# Designing a minibinder against ribosome-binding factor A

The starting design was a 65-residue minibinder with this sequence: MEKLIELIRRFLKKVLGFNDEEVEEKVKKALENIKKNPDKDYVELEAHTKDGRTKKFYFVKDLEQ

Its target was ribosome-binding factor A from Acholeplasmataceae: MSISLERLQSLFLRELAVIVNKDRKIKGQMYFNITEVRITKDRSIATIFYTILSDEKEDLERANEILNSLNKQIRLELSKKVRDIRRMPELKFKYDDTLAYGNKIDKILKELNTKTE

Computed backbone of the complex, before any changes:
């Protein structure tokens, strides 16, 4: 029995949202919103897009560090929830700049407007 | 429950850019999802993103601290 790529991406999205935010080392530090999962056609790599509720650079850097440090543990927990696949993809966490980044760019453009005049 | 709802409000406002009225409408739907699915440890929320796509987002029900 094989699962379609689209269904696998949806399953990863839901399960990772729970796994990441219930992790004892993550809970209380930061809350992660998982916004999209893209899995390669050969299913070797899963890119996990996320946001956080802060746009401060220090928090963005800390979020990246937290997820990278816990990558193997998160992947292990995901493998317990997702069965009937030949191989669990390697996980790559990437900040979703399509949702938050646009607002930050708008602020930067407004600041430049006052300076160049 | 209060923490969960606040997380959802902040996400809808700050990340997705909804106004207060739209946020409260979606919070109401999230509360209905919670009542319909008492045995799940997550809440499913459906919302449009700025790119015009409808996406599903998942929030952990606060079981602790």
């Amino acid at each position: 029995m094989s699962i379609s790529l689209e269904r696998l991406q949806s399953l990863f999205l839901r399960e990772l949202a729970v796994i990441v935010n219930k992790d004892r080392k993550i809970k209380g530090q930061m809350y992660f919103n998982i916004t999209e999962v893209r899995i390669t056609k050969d299913r070797s790599i899963a890119t996990i897009f996320y946001t956080i509720l802060s746009d401060e650079k220090e928090d963005l850097e800390r979020a990246n560090e937290i997820l990278n440090s816990l990558n193997k543990q998160i992947r292990l927990e995901l493998s317990k929830k997702v069965r009937d696949i030949r191989r669990m993809p390697e996980l790559k966490f990437k900040y979703d700049d399509t949702l938050a980044y646009g607002n930050k760019i708008d602020k930067i453009l407004k600041e430049l407007n006052t300076k160049t005049e | 429950m209060e923490k969960l709802i606040e997380l959802i409000r902040r996400f809808l406002k700050k990340v997705l850019g909804f106004n207060d009225e739209e946020v409260e409408e979606k919070v109401k739907k999230a509360l209905e999802n919670i009542k319909k699915n008492p045995d799940k440890d997550y809440v499913e929320l459906e919302a449009h993103t700025k790119d015009g796509r409808t996406k599903k987002f998942y929030f952990v029900k606060d079981l602790e601290q």

All structures and binding changes described here were computed, not measured.

The binder's second strand lay against the target, with Y58 on target L13 and R14, F57 on target T35, and F59 on target Y31. Its first helix covered target Y31, N33, L53 and L99. Each trial made replacements in the baseline, the best design up to that point.

## The second strand and the loop before it

Trial 1 made V60A. The valine had rested against target V18, N21 and K22, with a backbone hydrogen bond to target Y31. The predicted grip tightened, and V60A entered the baseline. Alanine kept only the hydrogen bond, while binder D41 traded its salt bridge with target K22 for contact with target V18. A smaller side chain may have eased crowding against the target helix.

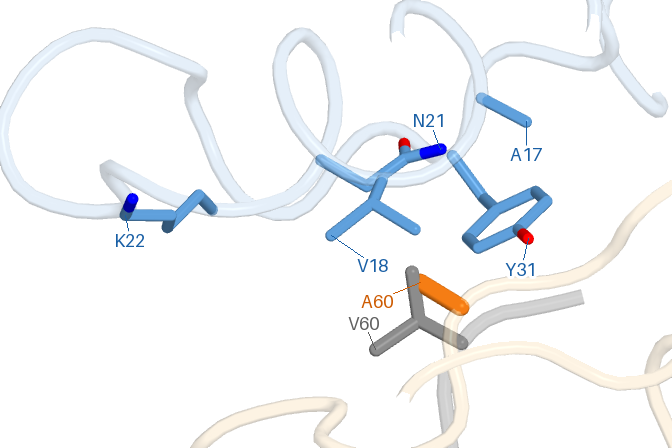
V60A beside target V18, N21, K22 and Y31, with the old side chain gray, the new one orange and target residues blue. Only one of the repeated predictions is pictured each time, with dashes for its possible hydrogen bonds; a bond that most other predictions lack is treated as absent in the text.

Trial 2 made L7I/E46P/K50R. L7 had touched target Y31, E46 had no stable partner, and K50 had grazed target G102. This variant was predicted to outbind the baseline, and all three replacements were kept. I7 reached target L53 as well as Y31, R50 formed a salt bridge with target D106, and P46 found no partner. Either new contact could have helped.

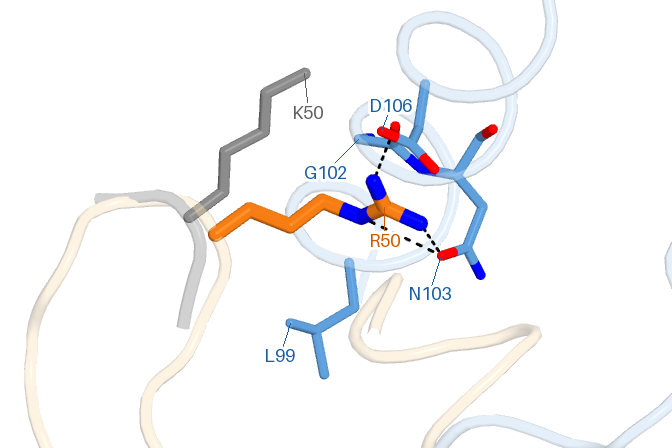
K50R near target G102, N103 and D106.

## The first helix and its neighbours

Trial 3 made V15T/Y58W/E64K. V15 had touched target L99, Y58 target L13 and R14, and loop residue E64 the like-charged target D23. The prediction was much looser binding than the baseline. T15 and W58 kept the same partners, and K64 had no lasting contact. These contacts did not explain the loss.

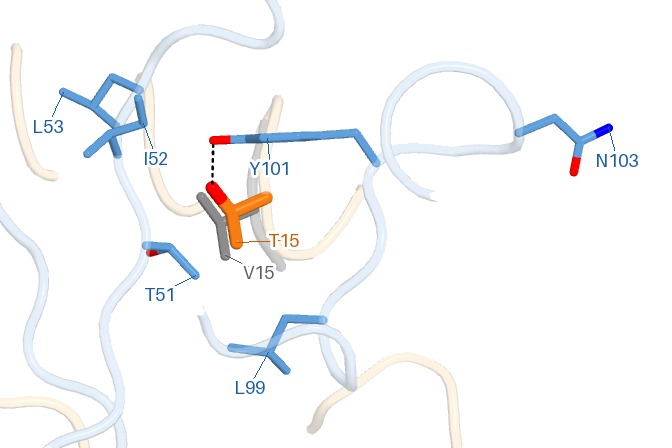
V15T among target T51, L53 and L99.

Trial 4 made K14F/A60D/L63V. K14 had hydrogen-bonded to target L53 and N103, while A60 and loop residue L63 met target Y31. In the model, the set fell far short of the baseline. The variant could not be placed reliably, so its contacts were unknown. A charge in the snug space at position 60 was one possible cause.

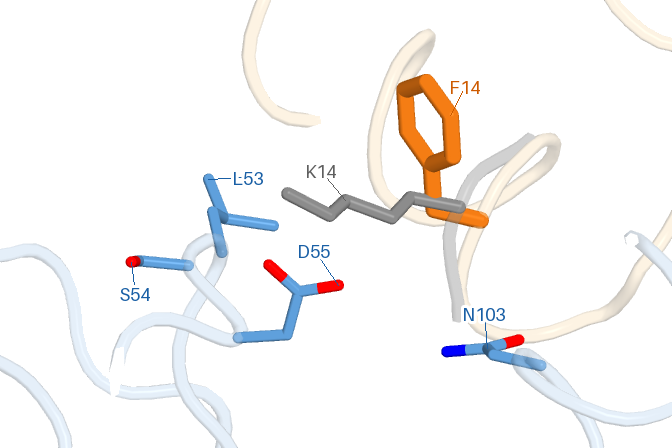
K14F, with the variant overlaid on the earlier pose, near target L53, D55 and N103.

Trial 5 made V15N/L63V. V15 had leaned on target L99, and L63 on target Y31. The pair made a better predicted binder and was carried forward. N15 added hydrogen bonds to target T51 and the backbone of target L99, while V63 stayed on target Y31. An amide can both donate and accept hydrogen bonds, which probably suited this site, although V15N was not tested alone.

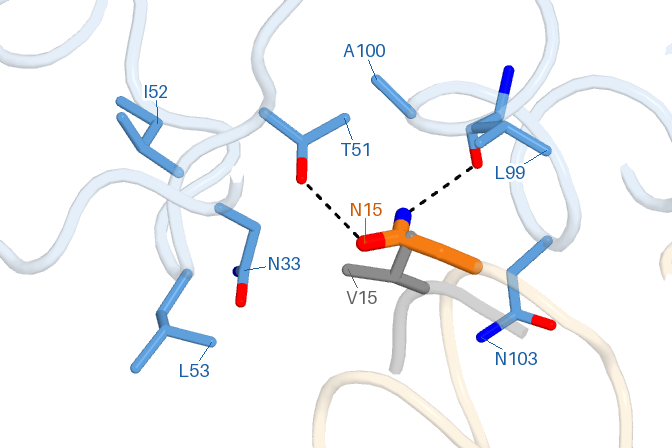
V15N among target N33, T51 and L99.

Trial 6 made N15V/Y42Q. N15 had bridged target T51 and L99, and Y42, on the first strand, had lain against target R14. The computed verdict was a loss. V15 touched only target L99, and Q42 merely brushed target R14 and V18. Both the missing hydrogen bonds and the missing ring may have mattered.

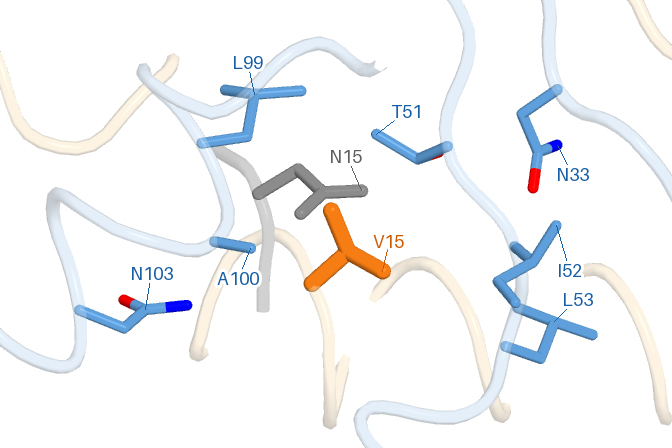
N15V beside target T51 and L99.

Trial 7 made F11N/Y58E/F59Q. F11 had covered target N33, Y58 target L13 and R14, and F59 target Y31. The modelled grip loosened sharply, and no dependable pose emerged. Exchanging three aromatic rings for polar groups probably removed much of the packing surface.

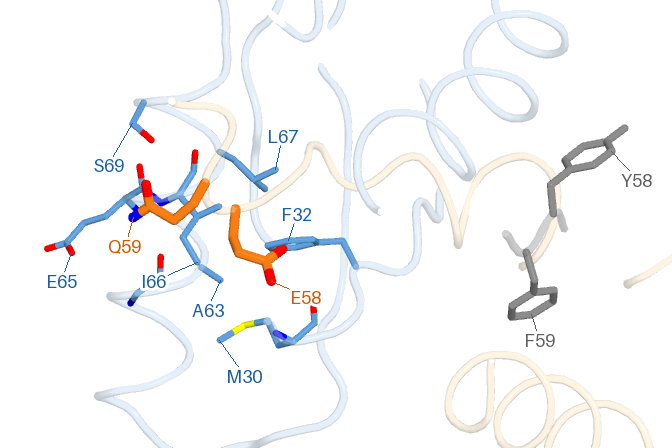
F59Q and Y58E, with the variant overlaid on the earlier pose, shown with target M30, F32, R62 and I66.

Trial 8 made N15K/F59I/V63I. N15 had bonded to target T51 and L99, while F59 and V63 touched target Y31. With these in place, the binder was predicted to trail the baseline badly. K15 turned to target I52, L53 and D55, and both isoleucines stayed on target Y31. Lysine was perhaps too long for the asparagine's site, despite its new salt bridge.

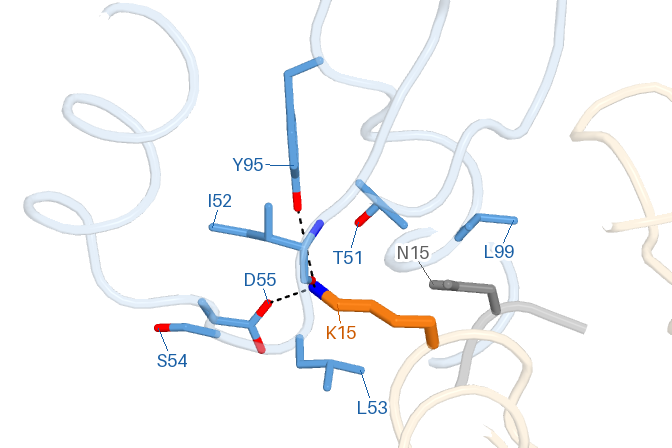
N15K near target T51, I52 and D55.

Trial 9 made R10Y. The arginine had lain against target L53 and hydrogen-bonded to its backbone. Binding was expected to be far looser than the baseline. Y10 bonded instead to the backbone of target S54 and D55, the binder moved, and its N15 lost both hydrogen bonds. Accommodating the rigid ring seemingly displaced the helix.

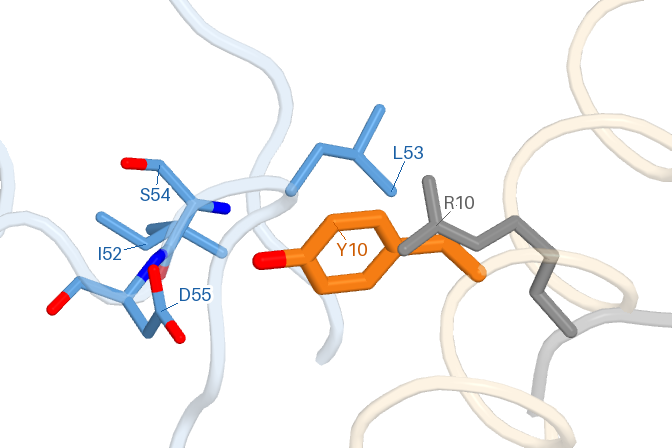
R10Y beside target L53, S54 and D55.

Trial 10 made F11W/K56E/A60D. F11 had touched target N33, K56 had skimmed target L13, and A60 had bonded to target Y31. The set greatly underperformed the baseline in the prediction. W11 spread to target T51, L53 and L99, D60 pressed on target V18, and E56 stayed peripheral. Binder R10 and N15 lost their hydrogen bonds, possibly through crowding.

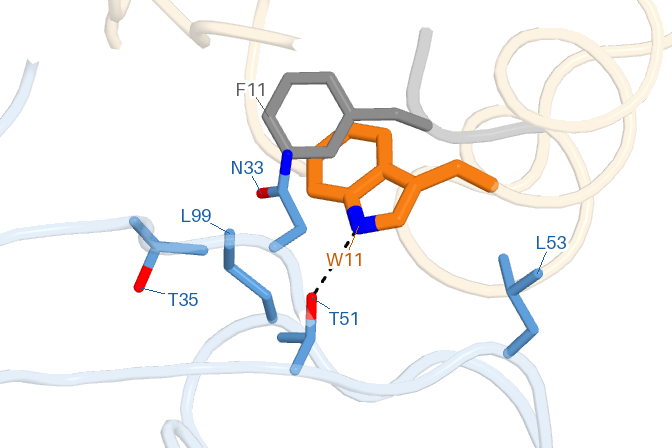
F11W among target N33, T51, L53 and L99.

Trial 11 made N15Y/K55Q/F57T. N15 had linked target T51 and L99, K55 had bonded to the backbone of target T35, and F57 had grazed target I34 and T35. The result was a much poorer predicted binder. Y15 reached target I52, L53 and D55 in an altered pose, while Q55 and T57 made little contact. Bulk at 15 or a loosened strand could have been responsible.

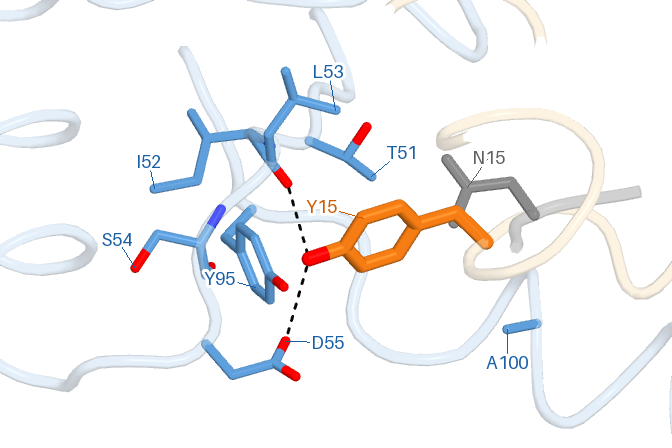
N15Y near target T51, I52, L53 and D55.

Trial 12 made R10F/Y42M/K56W. R10 had held target L53, Y42 had touched target R14, and K56 had brushed target L13. The computed verdict was a large loss. The binder repositioned, with F10 on target L53 and S54, M42 on target V18, and W56 still marginal. Phenylalanine could not supply arginine's hydrogen bond, which may have contributed.

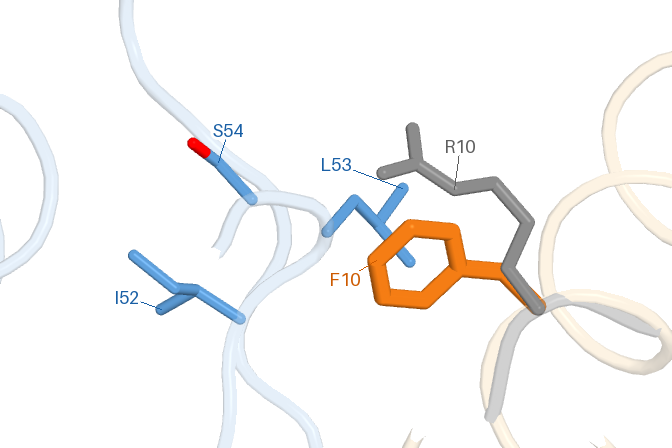
R10F, with the old binder overlaid on the new pose, beside target I52, L53 and S54.

## The second strand and its flanking loops

Trial 13 made A60E. The alanine's only contact had been its backbone hydrogen bond to target Y31. The predicted grip slackened greatly. E60 kept that bond but pressed against target V18 and N21, and the pose changed. A long, charged side chain apparently fitted poorly against this partly hydrophobic helix face.

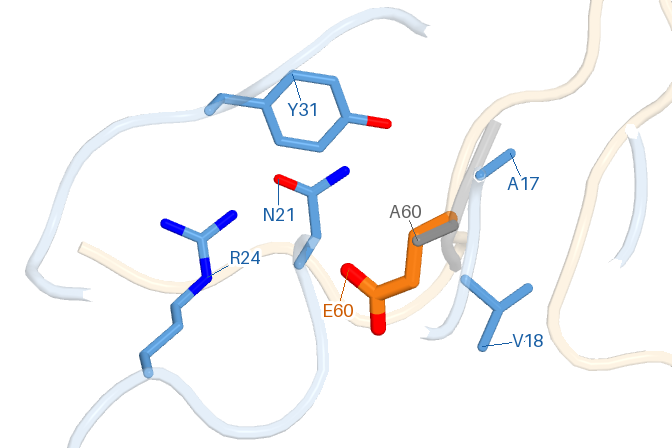
A60E beside target V18, N21 and Y31.

Trial 14 made N15V/Y58Q/V63E. N15 had engaged target T51 and L99, Y58 target L13 and R14, and V63 target Y31. The variant was modelled as binding far more weakly than the baseline, and its placement was uncertain. Since trial 6 also carried N15V and lost less, Y58Q or V63E probably added to the damage.

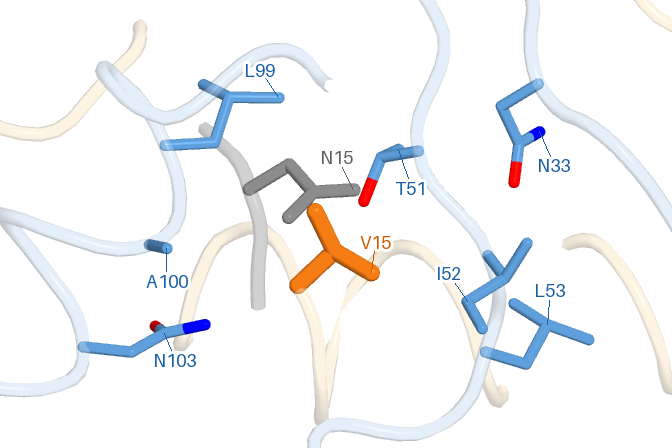
N15V with target T51, L53 and L99.

Trial 15 made R50Y/K56A/F59G. R50 by then only skimmed target G102 and N103, K56 grazed target L13, and F59 rested on target Y31. Predicted binding was much looser. The binder shifted, putting Y50 on target Y101 and G102, leaving A56 and G59 with glancing contacts and breaking the hydrogen bonds of binder N15. Glycine removed a ring and may also have destabilized the strand.

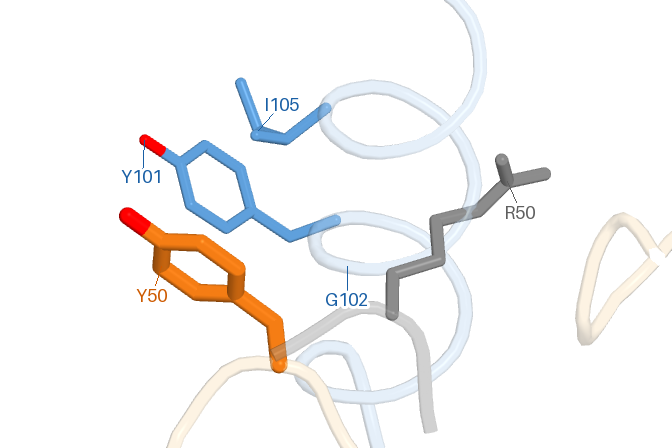
R50Y, with the old binder overlaid on the new pose, near target Y101, G102 and I105.

Trial 16 made D41L/R50V/A60L. D41 had touched target V18, R50 had brushed target G102 and N103, and A60 had bonded to target Y31. The set's computed binding stood far below the baseline. L41 stayed on target V18, V50 lost contact, and L60 met target V18, N21 and K22, as the original valine had. Crowding at 60 was again plausible.

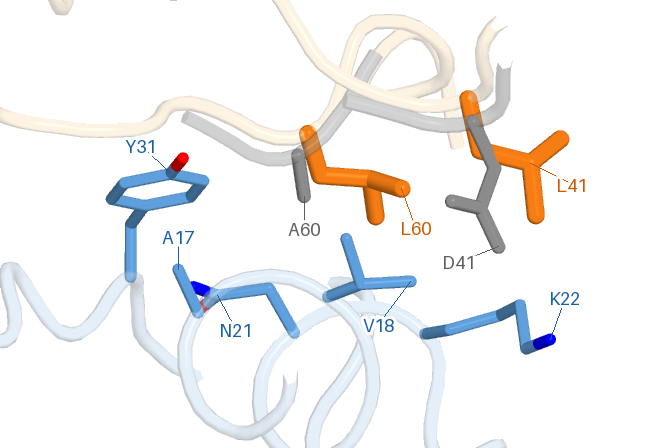
A60L and D41L near target V18, N21 and K22.

Trial 17 made A60P, replacing the alanine whose backbone bonded to target Y31. This gave a far poorer predicted binder. P60 touched target V18, N21 and Y31, but the hydrogen bond was gone. Proline lacks a backbone NH and fits strands poorly, which likely explained the loss.

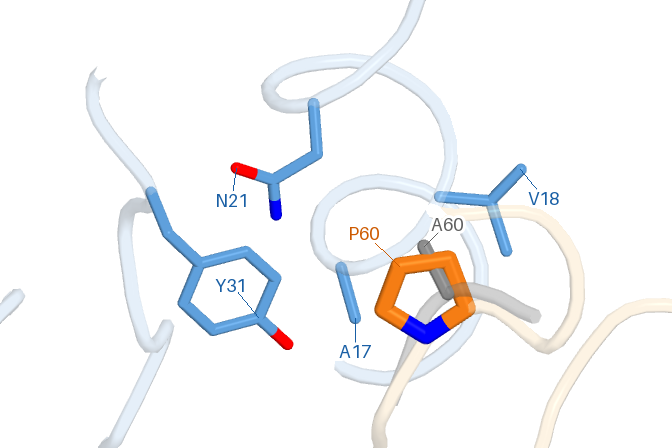
A60P beside target V18, N21 and Y31.

## The helix end and the start of the second strand

Trial 18 made K14F/T54L/K55R. K14 had bonded to the backbone of target L53 and paired with target D55, T54 had no stable partner, and K55 had bonded to the backbone of target T35. The computed verdict was a gain, and the set was kept. F14 lay against target Y101 and formed a backbone-to-backbone hydrogen bond with target G102. Binder R10 and N15 also engaged target Y101, while L54 and R55 behaved like their predecessors. Aromatic packing was a plausible cause, though not isolated. K14F had also appeared in trial 4, suggesting that A60D or the different baseline accounted for that loss.

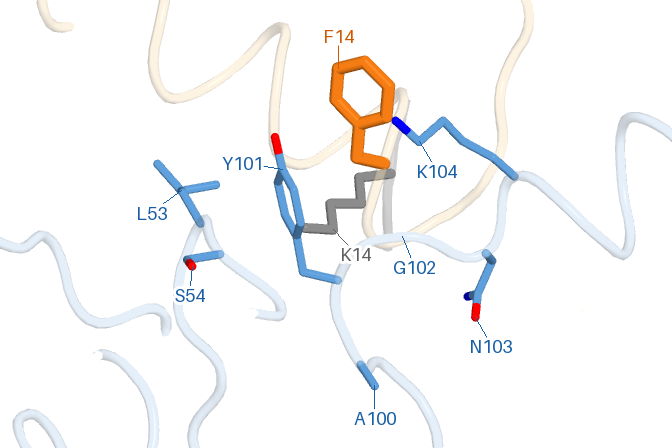
K14F near target L53, Y101 and G102.

## The whole interface

The best design came from trial 18 and carried L7I/K14F/V15N/E46P/K50R/T54L/K55R/V60A/L63V. It was predicted to bind far better than the start, with a confidently modelled interface.

Final sequence: MEKLIEIIRRFLKFNLGFNDEEVEEKVKKALENIKKNPDKDYVELPAHTRDGRLRKFYFAKDVEQ

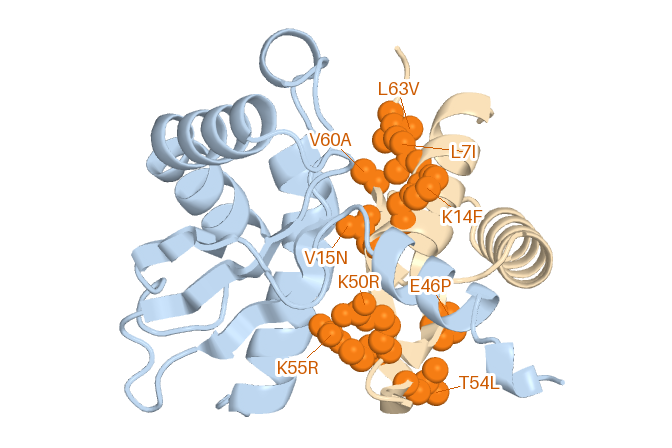
The final complex, with the target pale blue, the binder pale orange and side chains that differ from the start as orange spheres.

On the binder's second strand, the predictions favored a small residue at 60 that could keep the backbone hydrogen bond to target Y31. Alanine beat valine, glutamate and proline in single replacements. Aromatic Y58 on target L13 and R14, and F59 on target Y31, also seemed worth keeping, though they were only changed in combinations.

On the binder's helix, the predictions favored arginine at 10 for its bond to the backbone of target L53, and a compact amide at 15 between target T51 and L99. Phenylalanines at 11 and 14, facing target N33 and Y101, had support only from combined replacements.

The changes to avoid were bulk, charge or proline at 60, rings at 10, large side chains at 15, and removal of the interface aromatics. Extra contacts did not improve predicted binding when they came at the cost of the hydrogen bonds made by binder positions 10, 15 and 60.